Antibody Fv variants against a DUF3168 domain-containing protein from Alistipes

The binder, an antibody Fv made of a VH and a VL chain, covered a surface of the target built mainly from helices, with a strand edge and neighboring loops beside them. The helices offered small and greasy side chains interspersed with acidic ones, while the strands and loops added exposed backbone and an aromatic residue. The target was a DUF3168 domain-containing protein from Alistipes. All structures and outcomes described here were computed by a structure prediction model; no assay measured binding. Residues are numbered sequentially along each chain shown.

Target sequence: MNRTHLEGAAEKLTTQRDYTFYTGPEDDMGHTVRNYPAAWLAPPELHAVEGRTHGRATYDMTLHLLRPGARISPAERRTALAEMEAQMIEIFAELSLDERILAVEGLSVRPRSFSLTPHGEISQTATARIVTWF

Starting binder: VH: EVQLQQSGPELEKPGASVKISCKASGYTYTYYYRNWVKQSNGKSLEWIGNILIGSGITSYNQKFKGRATLTVDKSSSTAYMQLKSLTSEDSAVYYCARFNLSYGSLDYWGQGTTLTVSS VL: DIQMTQSPASLSASVGETVTITCRASKNTYPRVAWYQQKQGKSPQLLVYNKGQLFEGVPSRFSGSGSGTQFSLKINSLQPEDFGSYYCQHRKSRAITFGGGTKLEIK

Folding the sequences together gives this model.
């Protein structure tokens, strides 16, 4: 339930910003992603469960934003990465307001030095712990 | 170190408009929502609305919709609240506050801006 | 929308006493309740978030609890610096609702 809810929220928040949403094992990105800009959500991983009757489940969440990287100047790359960073932070800020989410902890957003697929994308990757309640 | 610095006290007449500023320093990603709160008679707290800094998307308490306008200048990390068609009921202290994702709550507040509306 | 009814509106207590402030939601809610302290002439400060978690630097004599429609802030062994006003707050999505406040005064 909470895992599926996180996936749906990620899809909504990324598609609202004109990303095509994908999910699945990261090894599948290169032969799965066809439309850019793209958002890829790795399967959320249960990190911790606390409490018995009304408890908390914490998930490790990894989200990638991908844009085409071919024929882009260093200045254009810096601008694109800054825009994607801002979008990623807004996505997680809105996620933190979700009814099933108590907190977003340890949000880290960083670019990758190399493309995540053979297609040479520019990327921003977010990792966070998502504290949910049940 | 996080600080929210608000503009100084305002004295206005009924029917006028006021614009209050809220500048952030020690900027972090947790500043992406700026909230505004009214405190009347030194006691009652009312949420006015918030603004998402990056996109400018706003949400308002229905009570203030149409009279309050929230804006942001991203380059200076400054949020603004404009309140128009002032009445004596608008005399209050106005706070800005940041929403923190890790707490799901308003963790730091500006010092407040006193608005007095009188004839 | 959810209304928050806070009680009592005022409270007199002595240093060393234990007090409890309550907040009742008009509907059964998620545990997204926060508590703020406001000292005379100052801005509100976050004490408790997500019902029972203490904000950084808040002494352990403060505790939050509750479920369903009833939420409480307990202050054990009152200190001189604890006198002031207290507010509960609920958040539903982007919308925020505050309780009416409790003024805690020295007896």
């Amino acid at each position: 339930m909470n895992r599926t809810h996180l996936e749906g929220a990620a899809e909504k928040l990324t598609t609202q910003r004109d990303y095509t949403f994908y999910t699945g094992p990261e090894d599948d990105m290169g032969h799965t992603v066809r439309n850019y800009p793209a958002a890829w959500l790795a399967p959320p991983e249960l990190h911790a469960v606390e409490g018995r009757t009304h408890g908390r489940a914490t998930y490790d969440m990894t989200l990638h934003l991908l844009r085409p990287g071919a024929r882009i100047s260093p200045a254009e790359r810096r601008t694109a990465l800054a825009e994607m960073e801002a979008q990623m932070i807004e996505i997680f800020a809105e996620l933190s307001l979700d009814e099933r989410i108590l907190a977003v902890e340890g949000l880290s957003v960083r670019p990758r030095s190399f493309s995540l697929t053979p297609h040479g994308e520019i990327s921003q990757t977010a990792t966070a712990r998502i504290v949910t309640w049940f | 170190e996080v600080q929210l610095q608000q503009s100084g006290p305002e004295l206005e007449k009924p029917g006028a408009s006021v614009k209050i500023s809220c500048k952030a320093s020690g900027y972090t990603y947790t500043y992406y929502y700026r909230n505004w709160v009214k405190q009347s008679n030194g006691k009652s707290l009312e949420w006015i609305g918030n603004i998402l800094i990056g996109s400018g998307i706003t949400s308002y308490n229905q009570k203030f919709k149409g009279r309050a306008t929230l804006t942001v200048d991203k380059s200076s990390s400054t949020a603004y609240m404009q309140l128009k068609s002032l009445t004596s009921e608008d005399s209050a202290v106005y706070y800005c506050a940041r929403f923190n994702l890790s707490y799901g709550s308003l963790d730091y507040w500006g010092q407040g801006t006193t608005l007095t509306v009188s004839s | 929308d959810i209304q928050m009814t806070q009680s009592p509106a005022s409270l007199s207590a002595s240093v060393g006493e234990t007090v409890t402030i309550t907040c009742r939601a008009s509907k059964n809610t998620y545990p997204r309740v926060a508590w703020y302290q406001q000292k005379q002439g100052k801005s509100p400060q976050l004490l408790v978030y997500n019902k029972g978690q203490l904000f950084e630097g808040v002494p352990s004599r403060f505790s939050g609890s509750g479920s369903g429609t009833q939420f409480s802030l307990k202050i054990n062994s009152l200190q001189p610096e604890d006198f002031g006003s207290y507010y509960c707050q609920h958040r539903k999505s982007r919308a925020i609702t505050f309780g009416g406040g409790t003024k805690l005064e020295i007896k």

In the starting design, VH Tyr33 (CDR-H1) and VH Phe99 (CDR-H3) packed against target Leu97, and VH Leu101 (CDR-H3) lay against target Ala93, Ser96 and Val104. The backbones of VH Gly54 and Ser55 (CDR-H2) hydrogen-bonded to target Glu90. From the VL side, Tyr30 and Pro31 (CDR-L1) covered target Trp133, and Asn50 (CDR-L2) hydrogen-bonded to the backbone of target Leu102.

The first variant combined VH Gly54→Glu in CDR-H2 with VH Phe99→Asn in CDR-H3. The interface with the target after these changes was predicted to be far more stable than in the starting design, and both were carried forward. Glu54 kept the backbone hydrogen bond to target Glu90 and added packing on target Ala86 and Glu90, whereas Asn99 gave up the packing of Phe99 on target Leu97. The longer side chain at position 54 plausibly helped by covering more of the helix, although the two changes were not separated.

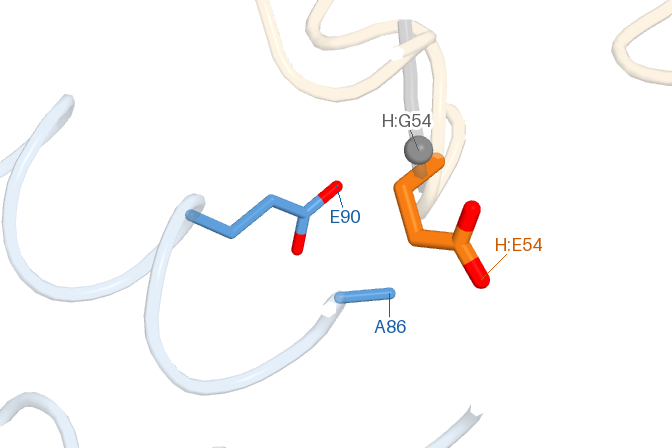
VH Gly54→Glu, with the old side chain in gray, the new one in orange and target residues Ala86 and Glu90 in blue. Each close-up shows one of several predicted models, with close polar atoms joined by dashes; the text follows the consensus of the predictions, so the two can differ.

The next variant carried VH Tyr29→Ser and VH Tyr31→Thr, both in CDR-H1. In simulations of the complex, it bound the target far less favorably than the best design so far, which was retained. Tyr29 had made no steady contact, and neither did Ser29. Tyr31 had packed on target Ala86 and Ile89, while Thr31 only grazed Ile89. Loss of aromatic surface at position 31 may have contributed.

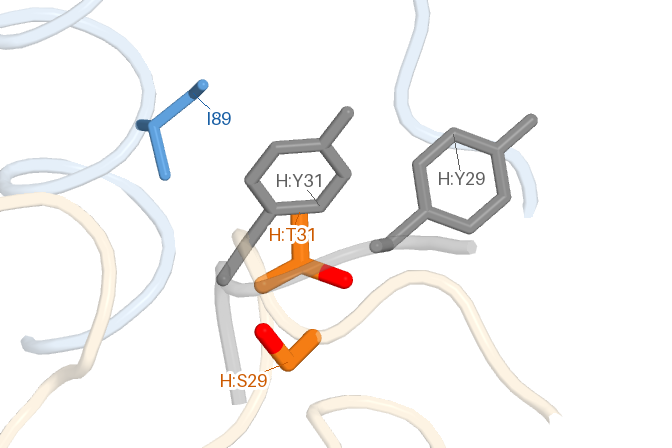
VH Tyr31→Thr and VH Tyr29→Ser near target Ile89, with the old binder laid onto the new pose.

VH Tyr31→Phe was then combined with VH Ser55→Asn in CDR-H2. Predicted binding of the target deteriorated greatly, and the best design so far stayed in place. Before the changes, Tyr31 packed on target Ala86 and Ile89, and the backbone of Ser55 hydrogen-bonded to target Glu90. The new residues could not be placed reliably, so their contacts were unknown. Phe31 kept the aromatic ring but lost the polar hydroxyl, which may have mattered; the larger Asn55 was an equally open explanation.

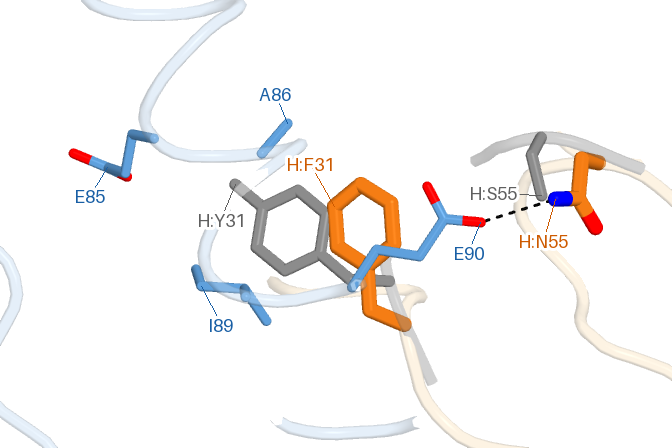
VH Tyr31→Phe and VH Ser55→Asn near target Glu85, Ala86, Ile89 and Glu90.

The following variant paired VH Ser55→Leu with VL Asn50→Val in CDR-L2. Computed binding to the target was much weaker, and neither change was kept. Ser55 had held target Glu90 through its backbone, and the side chain of Asn50 had hydrogen-bonded to the backbone of target Leu102 while packing on that residue. No dependable arrangement emerged for the replacements. Valine cannot form the side-chain hydrogen bond that asparagine made, a likely part of the predicted loss, but the share due to Leu55 was unresolved.

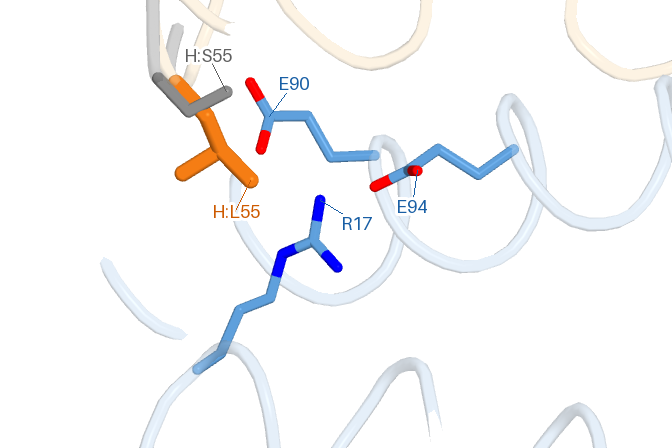
VH Ser55→Leu near target Arg17, Glu90 and Glu94, with the variant laid onto the earlier design's pose.

VH Tyr29→Ser appeared again, this time with VL Tyr30→Arg in CDR-L1. The predicted consequence for complex formation was a large loss, so the best design so far was unchanged. Tyr29 had no steady target contact to lose, whereas VL Tyr30 packed on target Trp133. The model gave no trustworthy position for either new residue. Replacing an aromatic ring beside a tryptophan with a charged, flexible chain plausibly weakened that packing, though Ser29 could not be excluded as a cause.

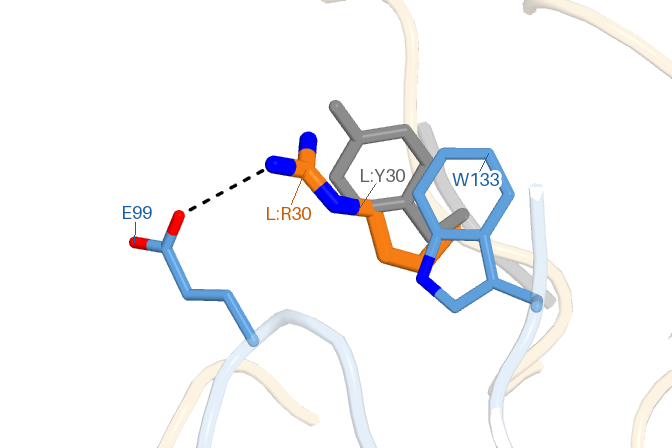
VL Tyr30→Arg near target Glu99 and Trp133.

In another variant, VH Leu52→Arg in CDR-H2 accompanied VH Ser102→Ile in CDR-H3. Scoring against the target placed it far below the best design so far in predicted binding, and both changes were dropped. Leu52 had packed on target Glu90. Ser102 had made two kinds of hydrogen bond with the backbone of target Val104, one from its own backbone and one from its side chain. The pose of the variant was too uncertain to show what replaced these contacts. Isoleucine has no polar side-chain group to restore the second bond, which may explain part of the result; the effect of Arg52 remained unclear.

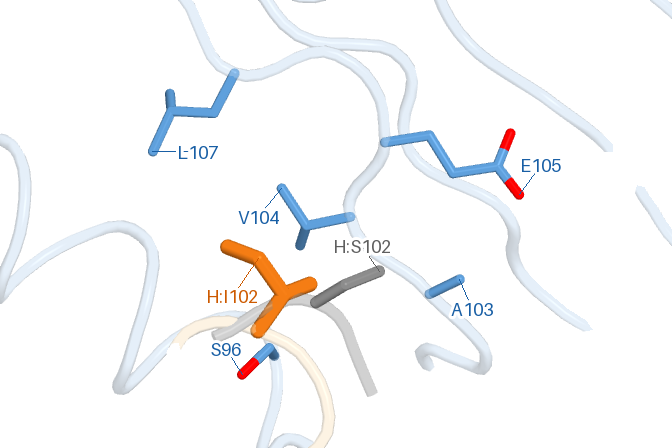
VH Ser102→Ile near target Ser96, Ala103, Val104, Glu105 and Leu107.

VH Ser102→Pro was tried together with VL Asn50→Arg. The interface with the target was predicted to be less stable, and the best design so far was kept. Pro102 still packed on target Val104, but both hydrogen bonds made by Ser102 were gone. Arg50 exchanged the contacts of Asn50 with target Leu102 for a salt bridge to target Glu105, while lying close to the like-charged target Arg56. VL Arg32 gained a hydrogen bond to the backbone of target Ile101. The lost hydrogen bonds probably outweighed these gains, but the contribution of each change was not isolated.

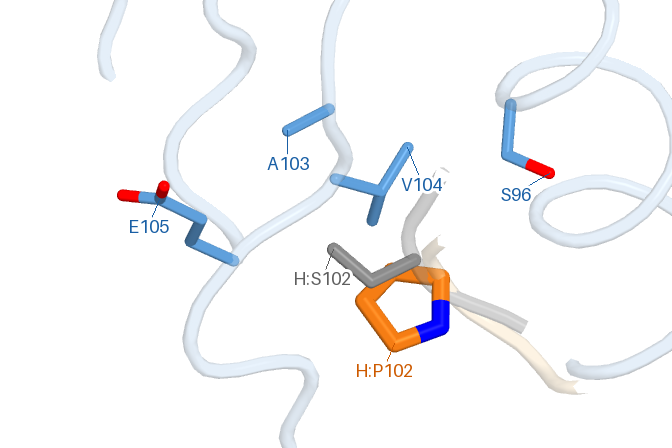
VH Ser102→Pro near target Ser96, Ala103, Val104 and Glu105.

VH Tyr29→Ser returned alongside VL Arg91→Gln in CDR-L3. In simulations of the complex, this variant bound the target far less favorably than the best design so far, which remained the reference. Tyr29 had again made no steady contact, while VL Arg91 had packed on target Leu97. Neither replacement was positioned with confidence. Glutamine is shorter than arginine and may have covered less of the leucine, but Ser29 was changed at the same time.

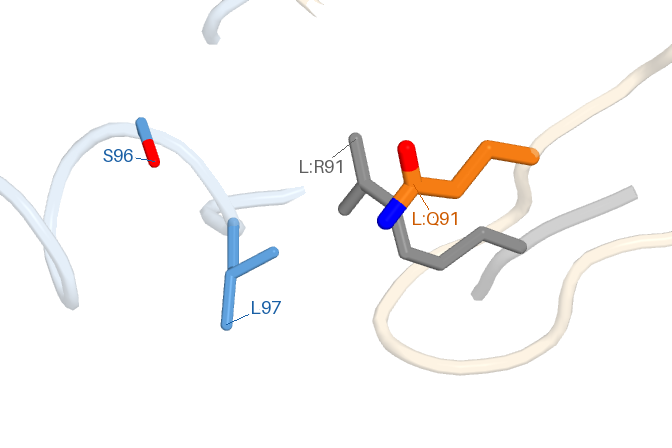
VL Arg91→Gln near target Ser96 and Leu97.

The next pair was VH Tyr33→Phe in CDR-H1 and VH Gly104→Phe in CDR-H3. Predicted binding deteriorated strongly, and the best design so far was left as it was. Tyr33 had packed on target Ala93, Glu94 and Leu97, and Gly104 had lightly touched target Ser96 and Leu97. The contacts of both phenylalanines were unresolved. Placing a bulky ring where glycine had sat close to the target could have caused a clash, but loss of the Tyr33 hydroxyl was not ruled out.

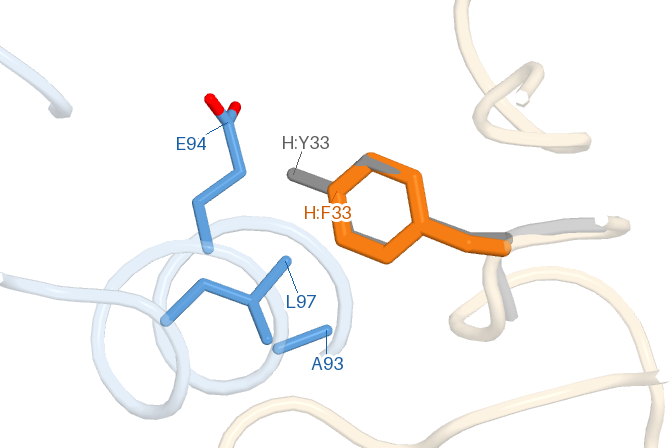
VH Tyr33→Phe near target Ala93, Glu94 and Leu97, with the variant laid onto the earlier design's pose.

VH Tyr32→Thr in CDR-H1 was combined with VH Ile53→Pro in CDR-H2. Computed binding to the target was tighter, and both changes entered the best design so far. The contacts changed little: Tyr32 had no steady partner and Thr32 made slight contact with target Ala93, while position 53 stayed at the margin of target Glu90 before and after. VL Asn50 even lost its packing on target Leu102. These contacts did not explain the predicted gain.

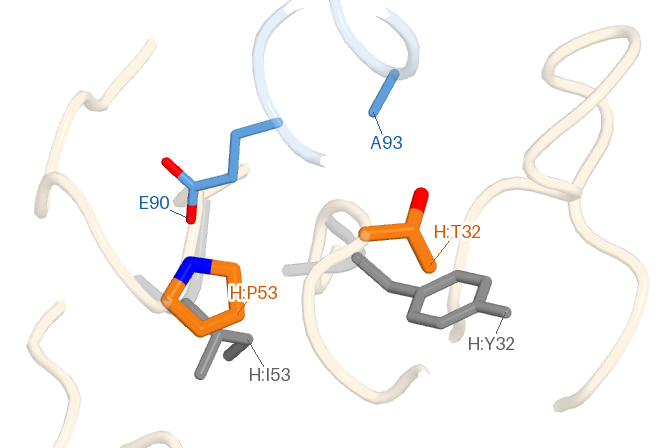
VH Ile53→Pro and VH Tyr32→Thr near target Glu90 and Ala93.

Position 32 changed again, as VH Thr32→Leu, together with VH Ser55→Asp. For complex formation the predicted consequence was a loss, and Thr32 and Ser55 were retained. Leu32 had no steady contact. Ser55 had hydrogen-bonded to target Glu90 through both backbone and side chain; Asp55 instead formed a salt bridge with target Arg17 but lay near target Glu90 and Glu94. Repulsion between these negative charges probably offset the new salt bridge, with any effect of Leu32 unresolved.

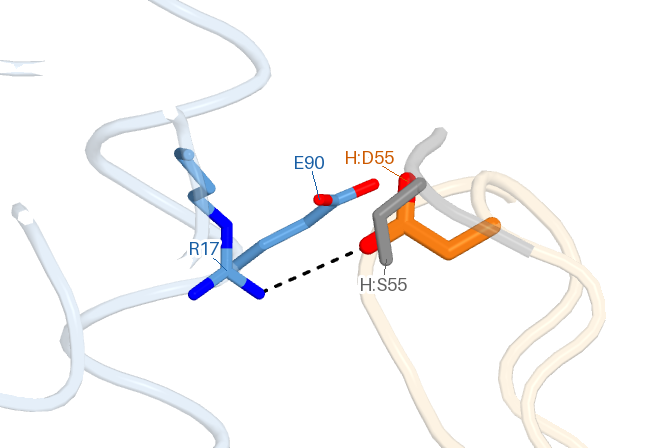
VH Ser55→Asp near target Arg17 and Glu90.

Two CDR-H3 changes followed, VH Asn99→Tyr and VH Leu101→Trp. Scoring placed this variant far below the best design so far in predicted binding, and neither was adopted. Yet Tyr99 kept the packing on target Leu97 and added a hydrogen bond to the backbone of target Ser96. Trp101 spread over target Phe92, Ala93, Ser96, Val104 and Leu107, where Leu101 had packed on Ile89 and Ala93. Elsewhere, VH Tyr31 lost its packing on target Ala86, and VH Tyr33 and Leu52 lost theirs on target Glu94. The larger side chains may have displaced neighboring residues, but the contacts alone did not account for so large a loss.

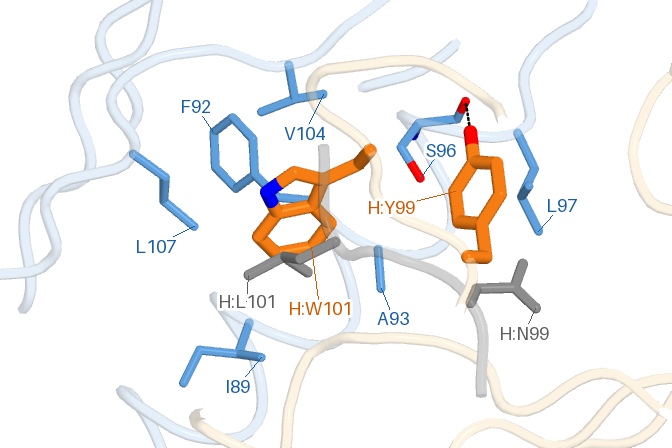
VH Leu101→Trp and VH Asn99→Tyr near target Ile89, Phe92, Ala93, Ser96, Leu97, Val104 and Leu107.

VH Tyr33→Arg was next joined by VH Glu54→Phe. The interface with the target was predicted to be more stable, and both changes were carried forward. Arg33 gave up the packing of Tyr33 on target Ala93 and Leu97 but kept that on target Glu94 and formed a salt bridge with it. Phe54 packed on target Glu83, Ala86, Gln87 and Glu90, a wider patch than Glu54 had covered, though the backbone hydrogen bond to Glu90 at this position was lost. Opposite charges at position 33 and a broader surface at position 54 both offered plausible reasons, and the variant did not separate them.

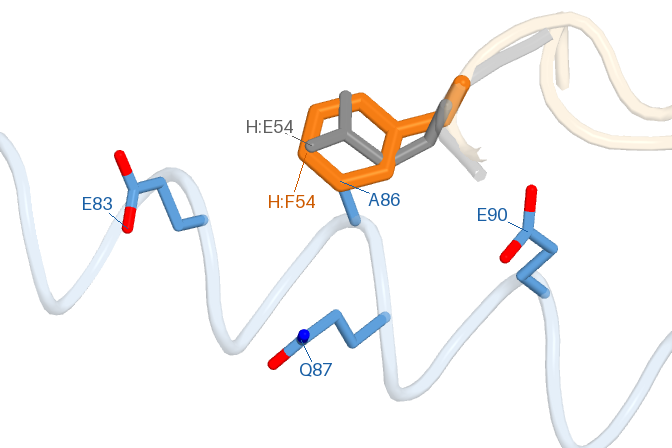
VH Glu54→Phe near target Glu83, Ala86, Gln87 and Glu90.

The variant with VH Tyr29→Val and VL Pro31→Leu in CDR-L1 came next. Predicted binding of the target remained comparable, and the best design so far was kept without these changes. Neither Tyr29 nor Val29 had a steady contact. Pro31 had packed on target Trp133, which Leu31 only brushed, while VL Lys92 gained packing on target Glu99. This gain may have balanced the weaker contact at Trp133.

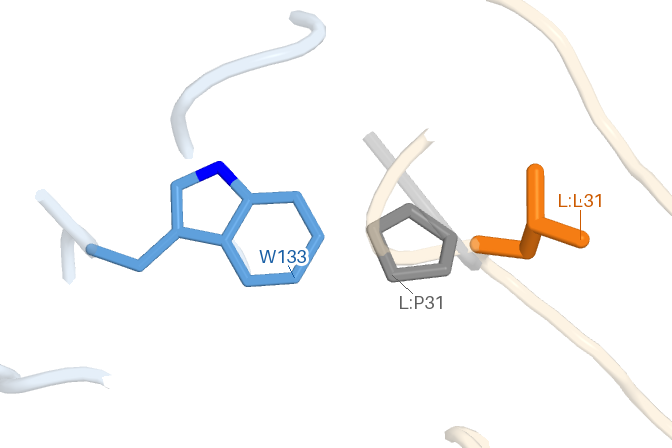
VL Pro31→Leu near target Trp133.

The best design overall was therefore the one carrying VH Tyr32→Thr, Tyr33→Arg, Ile53→Pro, Gly54→Phe (by way of Glu) and Phe99→Asn. Its binding was predicted to be far better than that of the starting design.

Final binder: VH: EVQLQQSGPELEKPGASVKISCKASGYTYTYTRRNWVKQSNGKSLEWIGNILPFSGITSYNQKFKGRATLTVDKSSSTAYMQLKSLTSEDSAVYYCARNNLSYGSLDYWGQGTTLTVSS VL: DIQMTQSPASLSASVGETVTITCRASKNTYPRVAWYQQKQGKSPQLLVYNKGQLFEGVPSRFSGSGSGTQFSLKINSLQPEDFGSYYCQHRKSRAITFGGGTKLEIK

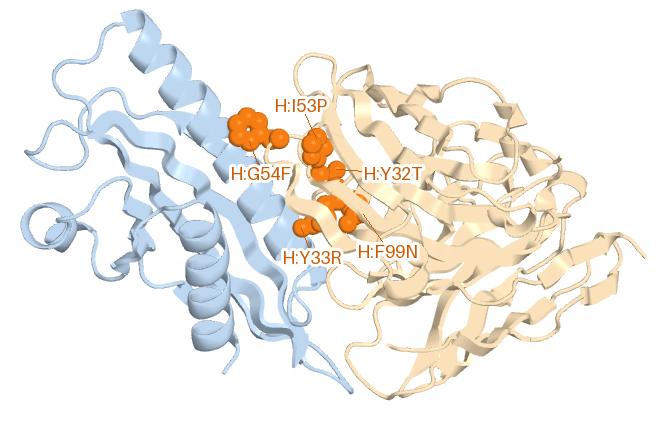
The whole final complex, with the target in pale blue, the binder in pale orange and the side chains that differ from the start as orange spheres.

Taken together, the predictions favored a binder that met this target's acidic helices with broad or positively charged side chains. VH position 54 fared better with side chains that covered the helix, first Glu and then Phe, and position 33 did well with Arg facing target Glu94, although each came with a partner change. VH Tyr31 was best left alone, since variants with Thr or Phe there were predicted to be far worse. At VH position 55, small, uncharged Ser was favored over Asn, Leu and Asp.

Along the strand edge, the predictions favored polar side chains able to hydrogen-bond to target backbone: VH Ser102 at Val104 and VL Asn50 at Leu102. Ile or Pro at the first, and Val or Arg at the second, appeared only in weaker variants. Leu101 of VH suited its greasy pocket better than Trp, as far as a paired change could show. On the VL side, Tyr30 at target Trp133 and Arg91 at target Leu97 were worth preserving, whereas Pro31 tolerated Leu.

Some doubt remained. VH Tyr29→Ser occurred only in variants predicted to be far worse, always with another change, while Val at that position was part of a variant level with the best. The changes to avoid were extra negative charge near target Glu90 and Glu94, loss of hydrogen bonds to the strand backbone, and added bulk in CDR-H3 justified only by a larger number of contacts.